# Fitting a minibinder to an acidic face of a DjlA domain

How can a small protein grip a surface where acidic side chains, exposed backbone and aromatic rings lie side by side? Covering the rings hides them from water, but any polar group covered along the way needs a new partner. This site, on a co-chaperone DjlA N-terminal domain-containing protein from Hyphomicrobiales, poses that problem. All structures and binding effects described here are computed, not measured.

Target sequence: MLSVFRNFLAELTGGGTDKGFGEDDHRLAAAALLHHVVAVDGEVTESERQRLHDLLQNRYGLDADATEDLMRAAEKADDEAVDFYRFTSVLKTRLDEIDREQIVAMMWDLVYADGRLTEFEDNVIWRVADLLGVSGRARLRLKKIVQSGGNVVADIAPQES

Starting minibinder, 63 residues: NEEIKKMLKRLLKIFRKLFKIYEELMEAKEEGDSEEIRKMIREVGKMLFRVEKMYRKLKKMLQ

Structure prediction before any mutation:
């Protein structure tokens, strides 16, 4: 029981990638989850890769070089990870519910880039949404919006500039 | 290639069984949250993650 809590704290305070994207960086945690879902069945389409790049760049206001650095760091973090907990813990600590819903929306948007959804991708997104505390109704709403081609970010984000 | 495809089918079966257990544990947590249930959810989640990683590796070998 204490070991679960201790592991959680160690993951939040432990070592990370250098330079620009530390382990406590919510942008890295989000990018690692997005990478995991797009790569889960071994096939990453050019459309999915470009979509991931655009999502991260636009979401976090990064230039092209920083976005590529984030994508590389996310791949490494995902490769080294043993579960989602490190990433979802950072996101729950740093982000409110609306921002966490946006992460799930980005995952849906990414996997529907080619109009395909695999059993693995669907499962990963539901588990991540559970860990992020995104309600079942919110998950279904977001999935339906993405399936219809809607802009899920605009639908759930407060009006901000 | 046929051996890899056979292994992928077995991994899918394992994945489905683990996910069913994961769902049942999540339901049990809603009915009566405890440290024991949370630990089991975490451990099954690790198993799912590992199967996903193995599946990814095997799929790349077919490509």
């Amino acid at each position: 029981m204490l070991s679960v809590f201790r592991n959680f704290l160690a993951e939040l305070t432990g070592g990370g990638t250098d330079k620009g994207f530390g382990e406590d960086d919510h942008r890295l945690a989000a990018a690692a989850l997005l990478h995991h879902v797009v790569a889960v069945d071994g096939e990453v389409t050019e459309s999915e890769r470009q979509r991931l790049h655009d999502l991260l760049q636009n979401r976090y206001g990064l230039d092209a070089d920083a976005t590529e650095d984030l994508m590389r760091a996310a791949e490494k973090a995902d490769d080294e990870a043993v579960d989602f907990y490190r990433f979802t813990s950072v996101l729950k600590t740093r982000l409110d519910e609306i921002d966490r819903e946006q992460i799930v929306a980005m995952m849906w948007d990414l996997v529907y880039a080619d109009g395909r959804l695999t059993e693995f991708e669907d499962n990963v997104i539901w588990r991540v949404a559970d860990l992020l505390g995104v309600s079942g109704r919110a998950r279904l709403r977001l999935k339906k919006i993405v399936q219809s081609g809607g802009n899920v970010v605009a639908d759930i984000a407060p009006q901000e500039s | 290639n046929e051996e890899i495809k056979k292994m992928l089918k077995r991994l899918l079966k394992i994945f489905r069984k683990l996910f069913k257990i994961y769902e049942e544990l999540m339901e049990a947590k809603e009915e009566g949250d405890s440290e024991e249930i949370r630990k089991m959810i975490r451990e099954v989640g690790k198993m799912l993650f590992r199967v996903e990683k193995m599946y990814r590796k095997l799929k790349k070998m077919l490509q």

The binder's first helix lies along the target from Glu119 to Asp130. Its second crosses target His36 and Phe120, the acidic pair Asp78 and Asp79, and the target loops holding Asp41 and Asp83. Each variant edits the current lead, the best binder design so far.

## A binder loop and the target's aromatic side chains

Q: What does Ser34 to Asp do in the loop between the binder's helices?

A: Predicted binding is about the same. Neither side chain keeps a lasting contact with the target, and the starting design remains the current lead.

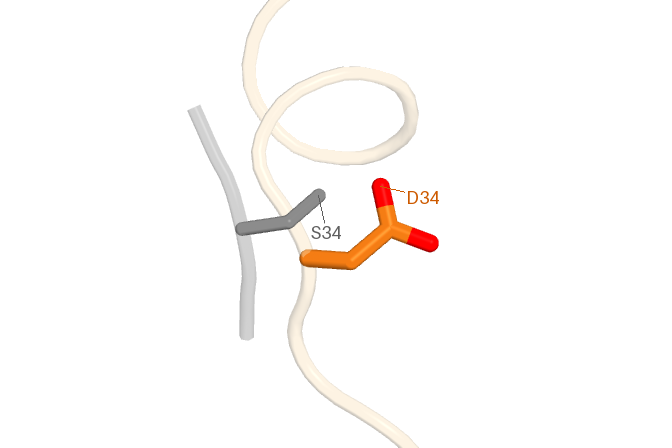
Ser34 to Asp, with the old side chain gray and the new one orange; target residues, blue in other close-ups, are too distant to appear. These views use one predicted model apiece and draw its polar contacts as dashes; some don't hold up in repeat predictions, and the text doesn't count them.

Q: What about Glu23 to Lys in the first helix, with Tyr55 to His in the second?

A: The pair brings a large predicted gain and is carried forward. Lys23 rests against target Trp126, whereas glutamate had no steady partner. His55 keeps tyrosine's contact with target Phe120, adds packing against target Asp41 and hydrogen-bonds to the backbone of target Val40. Either edit, or both, could be responsible.

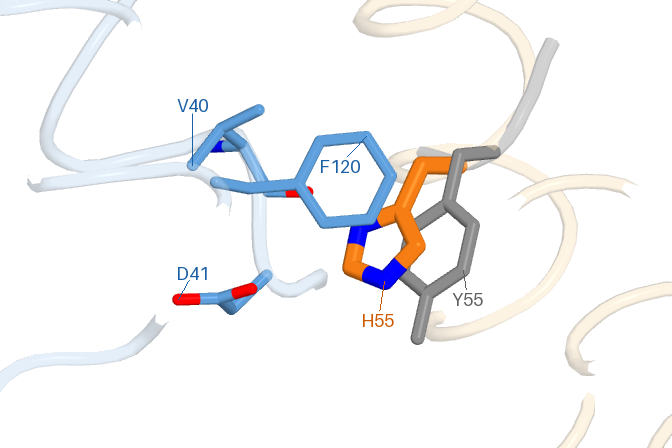
Tyr55 to His, with target Val40, Asp41 and Phe120.

Q: How does Tyr22 to His fare in the first helix?

A: It comes out behind in the prediction. Tyrosine lies against target Trp126 and Arg127, while histidine only grazes Arg127. The smaller ring probably covers too little of this patch, and Tyr22 stays.

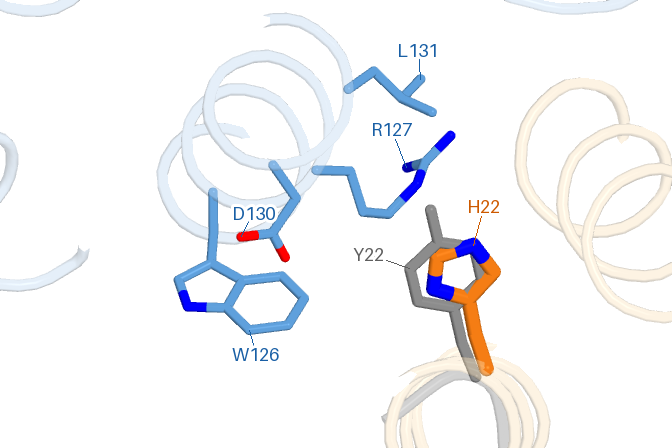
Tyr22 to His, with target Trp126, Arg127, Asp130 and Leu131.

## Around target Val40 and Phe120

Q: What follows from His55 to Phe?

A: The variant is predicted to bind far worse. Phenylalanine still meets target Asp41 and Phe120, but its ring cannot hydrogen-bond to the target's Val40 backbone, which likely contributes to the loss.

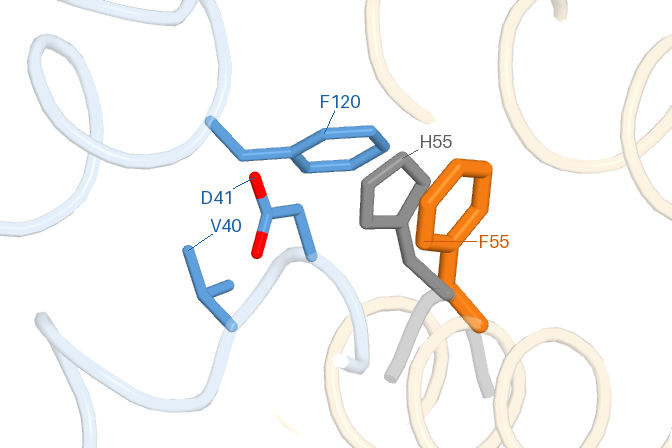
His55 to Phe, with target Val40, Asp41 and Phe120.

Q: What happens with Arg56 to Phe in the second helix and Gln63 to Lys at the binder's end?

A: The result is a large predicted loss. Arg56 forms salt bridges with target Asp78 and Asp79 and a hydrogen bond with target His36; phenylalanine merely leans on target Ala39 and Gly42. Lys63 gives up glutamine's contacts with target Glu43, and binder Lys60 leaves target Gly42. Neither edit is kept.

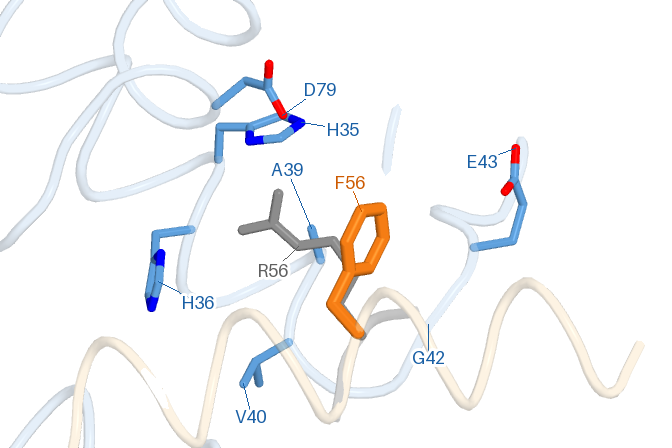
Arg56 to Phe, with target His36, Ala39, Gly42 and Asp79.

Q: How does His55 to Lys compare with the current lead?

A: It falls far behind in the prediction. Lysine keeps the bond to the target's Val40 backbone and even forms a salt bridge with target Asp41. However, binder Val51 and Glu52 lose touch with target Phe120, as does Lys60 with target Gly42. Taken with the phenylalanine variant, this suggests that position 55 needs a compact ring as well as a hydrogen bond.

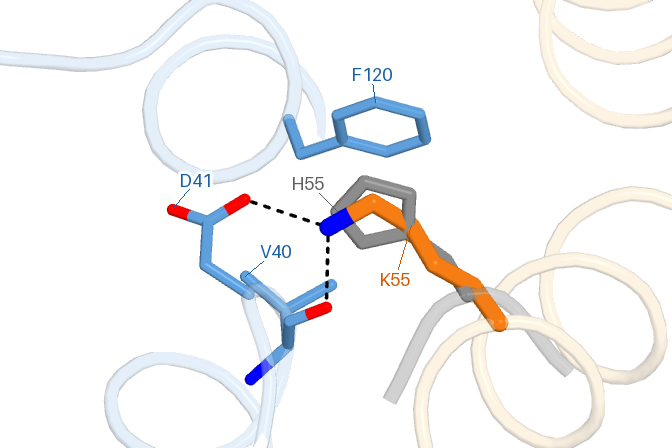
His55 to Lys, with target Val40, Asp41 and Phe120.

Q: What comes of Phe15 to Lys and Glu52 to Arg, one edit in each helix?

A: They are predicted to weaken binding greatly. The variant cannot be placed reliably on the target, so its contacts are unknown. In the current lead, Phe15 touches target Phe120 and Asn123, while Glu52 hydrogen-bonds to target His36 and pairs with target Arg127. Reversing that charge may cause repulsion, though the effects of the edits cannot be separated.

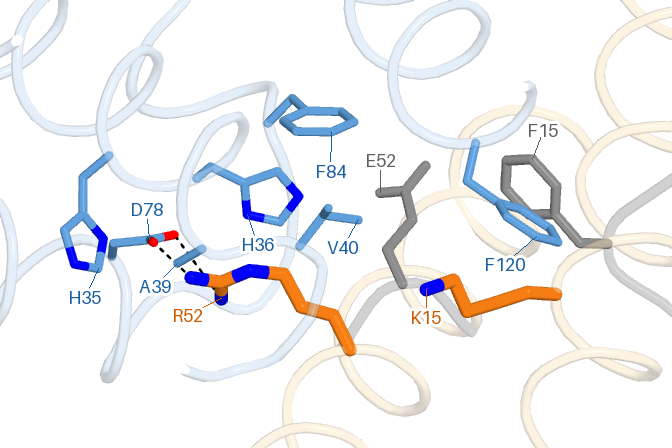
Glu52 to Arg and Phe15 to Lys, with target His36, Val40, Phe84 and Phe120.

Q: And Phe15 to Asn, by itself?

A: This variant is predicted to bind better and becomes the current lead. Asparagine stays against target Phe120 but no longer reaches target Asn123, and binder Lys53 stops packing against target Asp79. The contacts do not explain the gain.

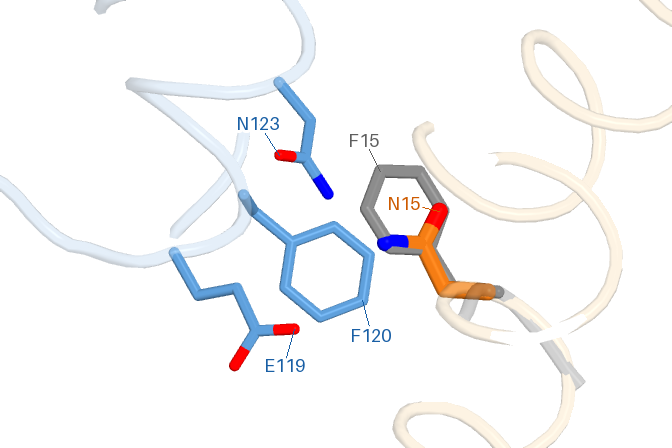
Phe15 to Asn, with target Glu119, Phe120 and Asn123.

## The target's acidic pair and nearby loops

Q: What is the effect of Tyr22 to Glu together with Arg56 to Val?

A: Predicted binding is much weaker. Glu22 gains a salt bridge with target Arg127, but both it and binder Lys23 are out of contact with target Trp126. Val56 touches target Val40 and cannot pair with the target's Asp78 and Asp79. New contacts elsewhere, including binder Met26 with target Asp130, evidently do not compensate.

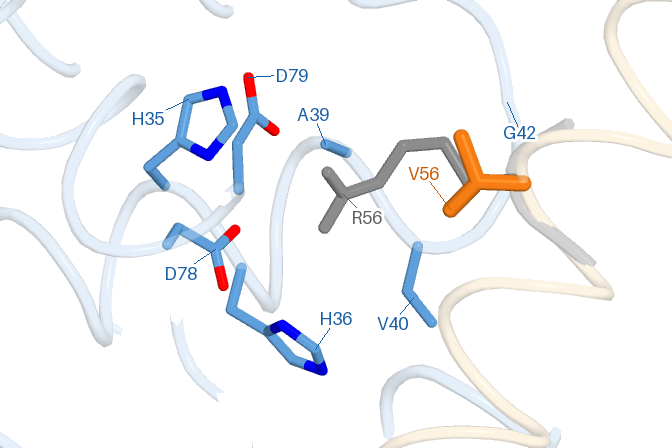
Arg56 to Val, with target Val40, Asp78 and Asp79.

Q: Where do Arg16 to Met, in the first helix, and Arg56 to Leu leave the design?

A: It comes out far behind in the prediction. Methionine loses the salt bridge to target Glu119 and hardly reaches that residue. Leucine sits against target Ala39 and Gly42 without engaging the acidic pair. Both edits remove charge pairing, so either could be costly.

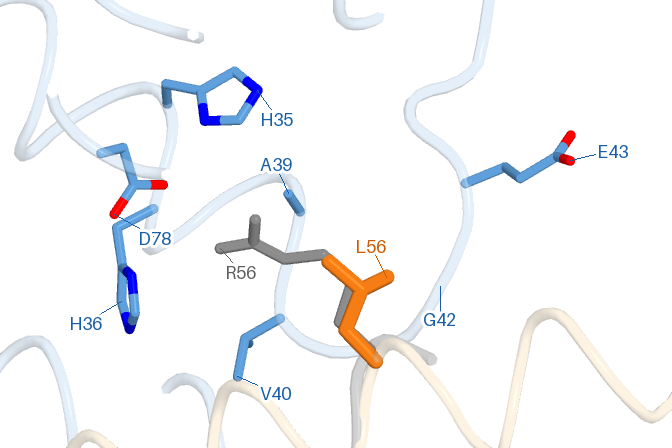
Arg56 to Leu, with target Ala39, Gly42 and Asp78.

Q: What if Lys46 to Asn accompanies Arg56 to Phe, both in the second helix?

A: There is again a large predicted loss. Lysine lies against target Asp83, which asparagine only brushes, and Phe56 trades arginine's salt bridges for packing at target Ala39 and Gly42. Every variant lacking Arg56 fares badly, pointing to a need for its charge, although each carries another edit too. The current lead is unchanged.

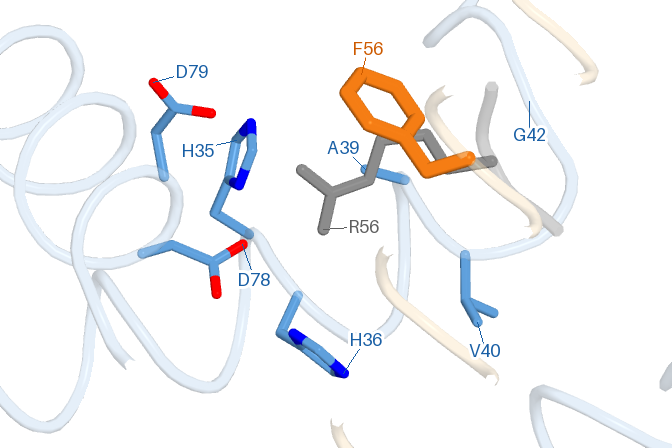
Arg56 to Phe, with target Ala39, Gly42, Asp78 and Asp79.

Q: What does Phe49 to Leu do in the middle of the second helix?

A: It is predicted to weaken binding and is set aside. Both side chains touch target His36 and the target stretch from Ala81 to Phe84, but a broad ring may fill that space better. Elsewhere, binder Phe19 loses target Arg127, and Arg56 shifts a hydrogen bond from the target's Ala39 backbone to its His36.

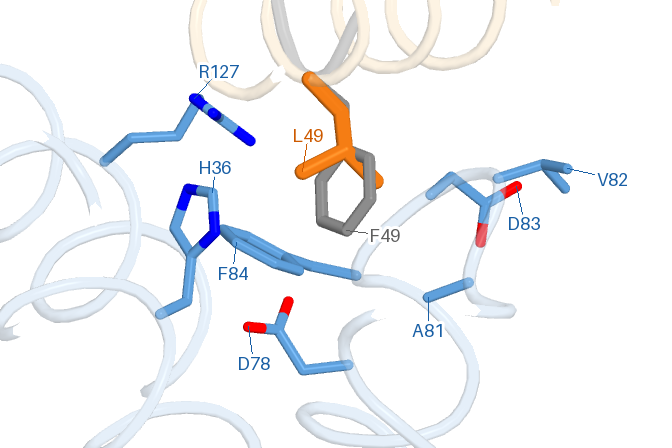
Phe49 to Leu, with target His36, Ala81, Val82, Asp83 and Phe84.

Q: How do Lys46 to Arg and Lys60 to Arg, both in the second helix, perform?

A: Together they give a predicted gain and enter the current lead. Arg46 adds a salt bridge with target Asp83 and contact with target Val82. Arg60 keeps target Gly42 but loses target Glu43, while binder Lys53 regains packing against target Asp79. Arginine's broad charged tip suits a carboxylate, yet neither edit can be credited alone.

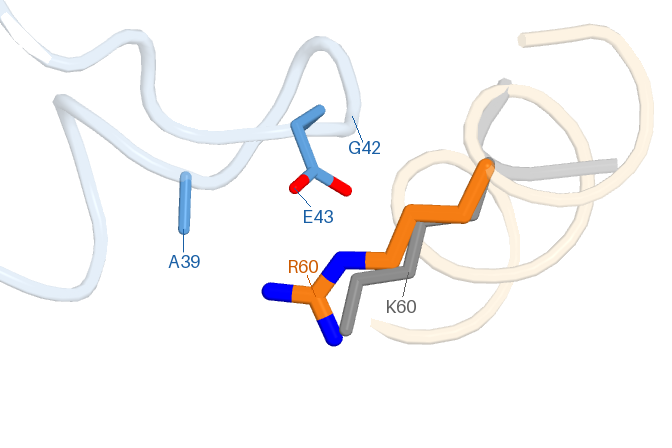
Lys60 to Arg, with target Ala39, Gly42 and Glu43.

## The target's Trp126 helix and Asp83 loop

Q: What happens with Met26 to Val, late in the first helix?

A: The edit is predicted to strengthen binding and is kept. Methionine scarcely reaches target Asp130, whereas valine nestles against both that residue and target Trp126. A short, branched side chain may settle here more readily than a long, flexible one.

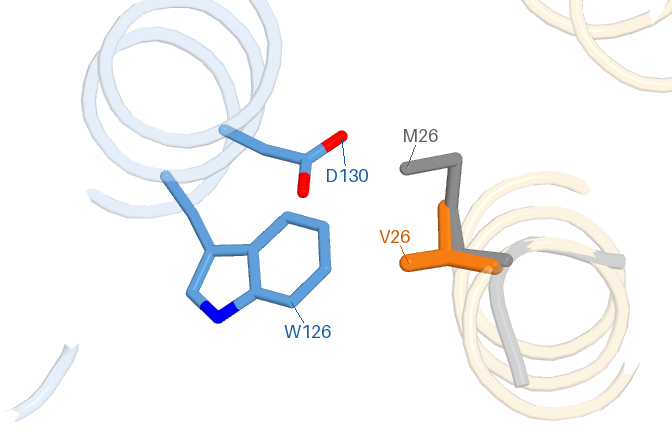
Met26 to Val, with target Trp126 and Asp130.

Q: What does Arg46 to Thr change?

A: The prediction is roughly level, so Arg46 stays. Threonine replaces the salt bridge to target Asp83 with a hydrogen bond, and binder Lys53 and Arg56 gain contacts with target His36. A positive charge at position 46 therefore seems dispensable.

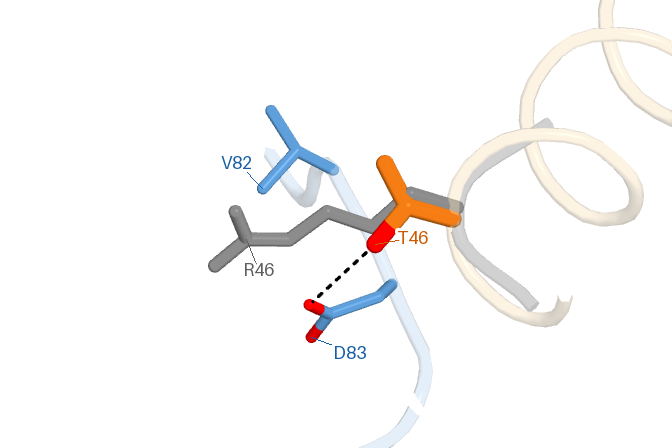
Arg46 to Thr, with target Val82 and Asp83.

Q: How does Asn15 to Gln fare?

A: It is predicted to bind worse and is dropped. Glutamine adds hydrogen bonds to target Asn123 and the target's Phe120 backbone, but binder Phe19 loses target Arg127, and His55 loses target Asp41. Since asparagine also outperforms phenylalanine, a short side chain may let the rest of the interface seat better.

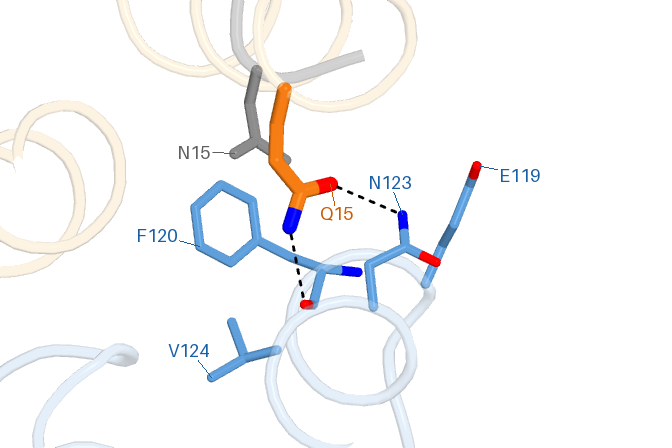
Asn15 to Gln, with target Glu119, Phe120, Asn123 and Val124.

Q: What about Phe19 to Met, one helical turn along?

A: Predicted binding hardly changes, and Phe19 remains. Methionine keeps the contacts with target Asn123 and Arg127 while missing target Trp126, suggesting that a flexible nonpolar chain can stand in for this ring.

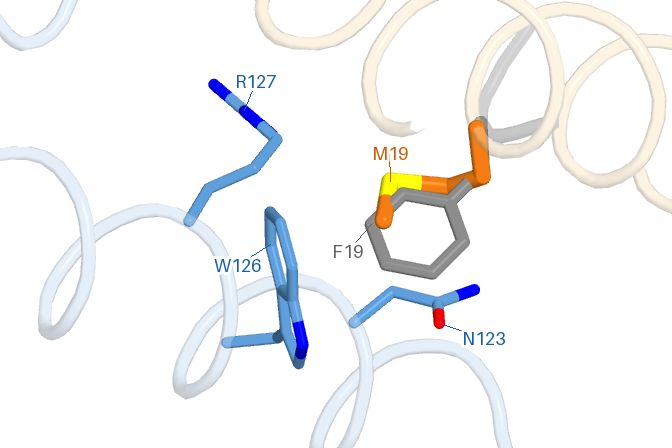
Phe19 to Met, with target Asn123, Trp126 and Arg127.

Q: What results from Phe49 to Asp?

A: The edit causes a large predicted loss. Aspartate pairs with target Arg127 and hydrogen-bonds to the target's Phe84 backbone, but abandons target His36, Ala81 and Val82. It also puts negative charge beside target Asp83, whose salt bridge with binder Arg46 disappears. Lost packing and repulsion probably outweigh the new bonds.

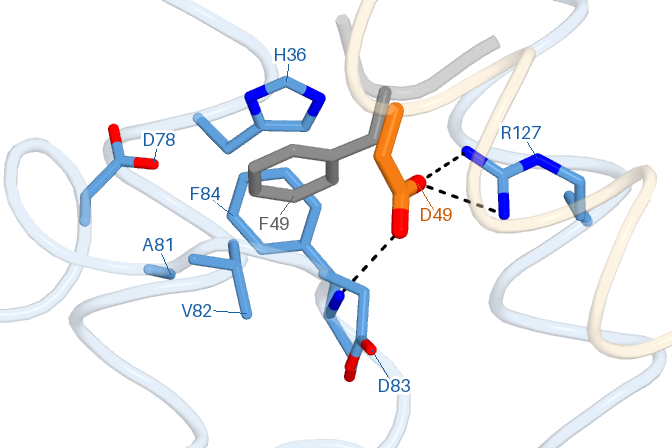
Phe49 to Asp, with target His36, Asp83, Phe84 and Arg127.

## The whole interface

The best design carries Phe15 to Asn, Glu23 to Lys, Met26 to Val, Lys46 to Arg, Tyr55 to His and Lys60 to Arg. It is predicted to bind far better than the start, and its interface is modelled with confidence.

Final sequence: NEEIKKMLKRLLKINRKLFKIYKELVEAKEEGDSEEIRKMIREVGRMLFRVEKMHRKLKRMLQ

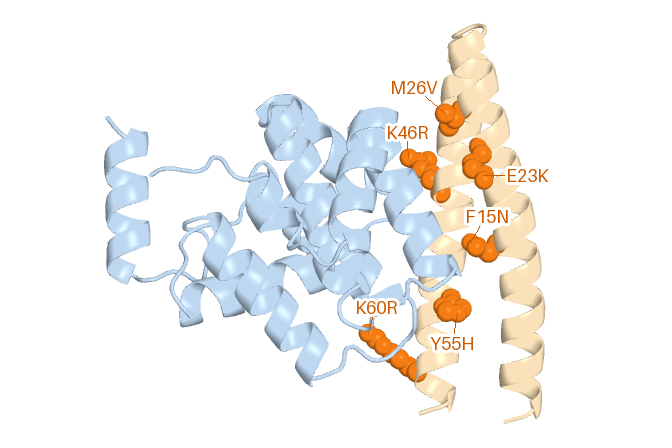
The final complex, with the target pale blue, the binder pale orange and side chains that differ from the start as orange spheres.

On the binder's second helix, the predictions favor a broad aromatic ring at position 49 and histidine at 55, where it bonds to the target's Val40 backbone. They also favor keeping Arg56 against target Asp78 and Asp79, and Glu52 between target His36 and Arg127, although that evidence comes from paired edits. Position 46 accepts arginine or threonine as a partner for target Asp83.

On the first helix, they favor a short polar asparagine at 15, tyrosine at 22 and compact valine at 26, the latter two resting on target Trp126. Phenylalanine or methionine serves at 19. Lys23 and Arg60 belong to successful pairs, but their own contributions are unknown.

The predictions argue against an acid at binder position 49, a positive charge at 52, phenylalanine or lysine at 55, and nonpolar replacements at 56. They also favor judging each new hydrogen bond or salt bridge by the packing that is lost to make it.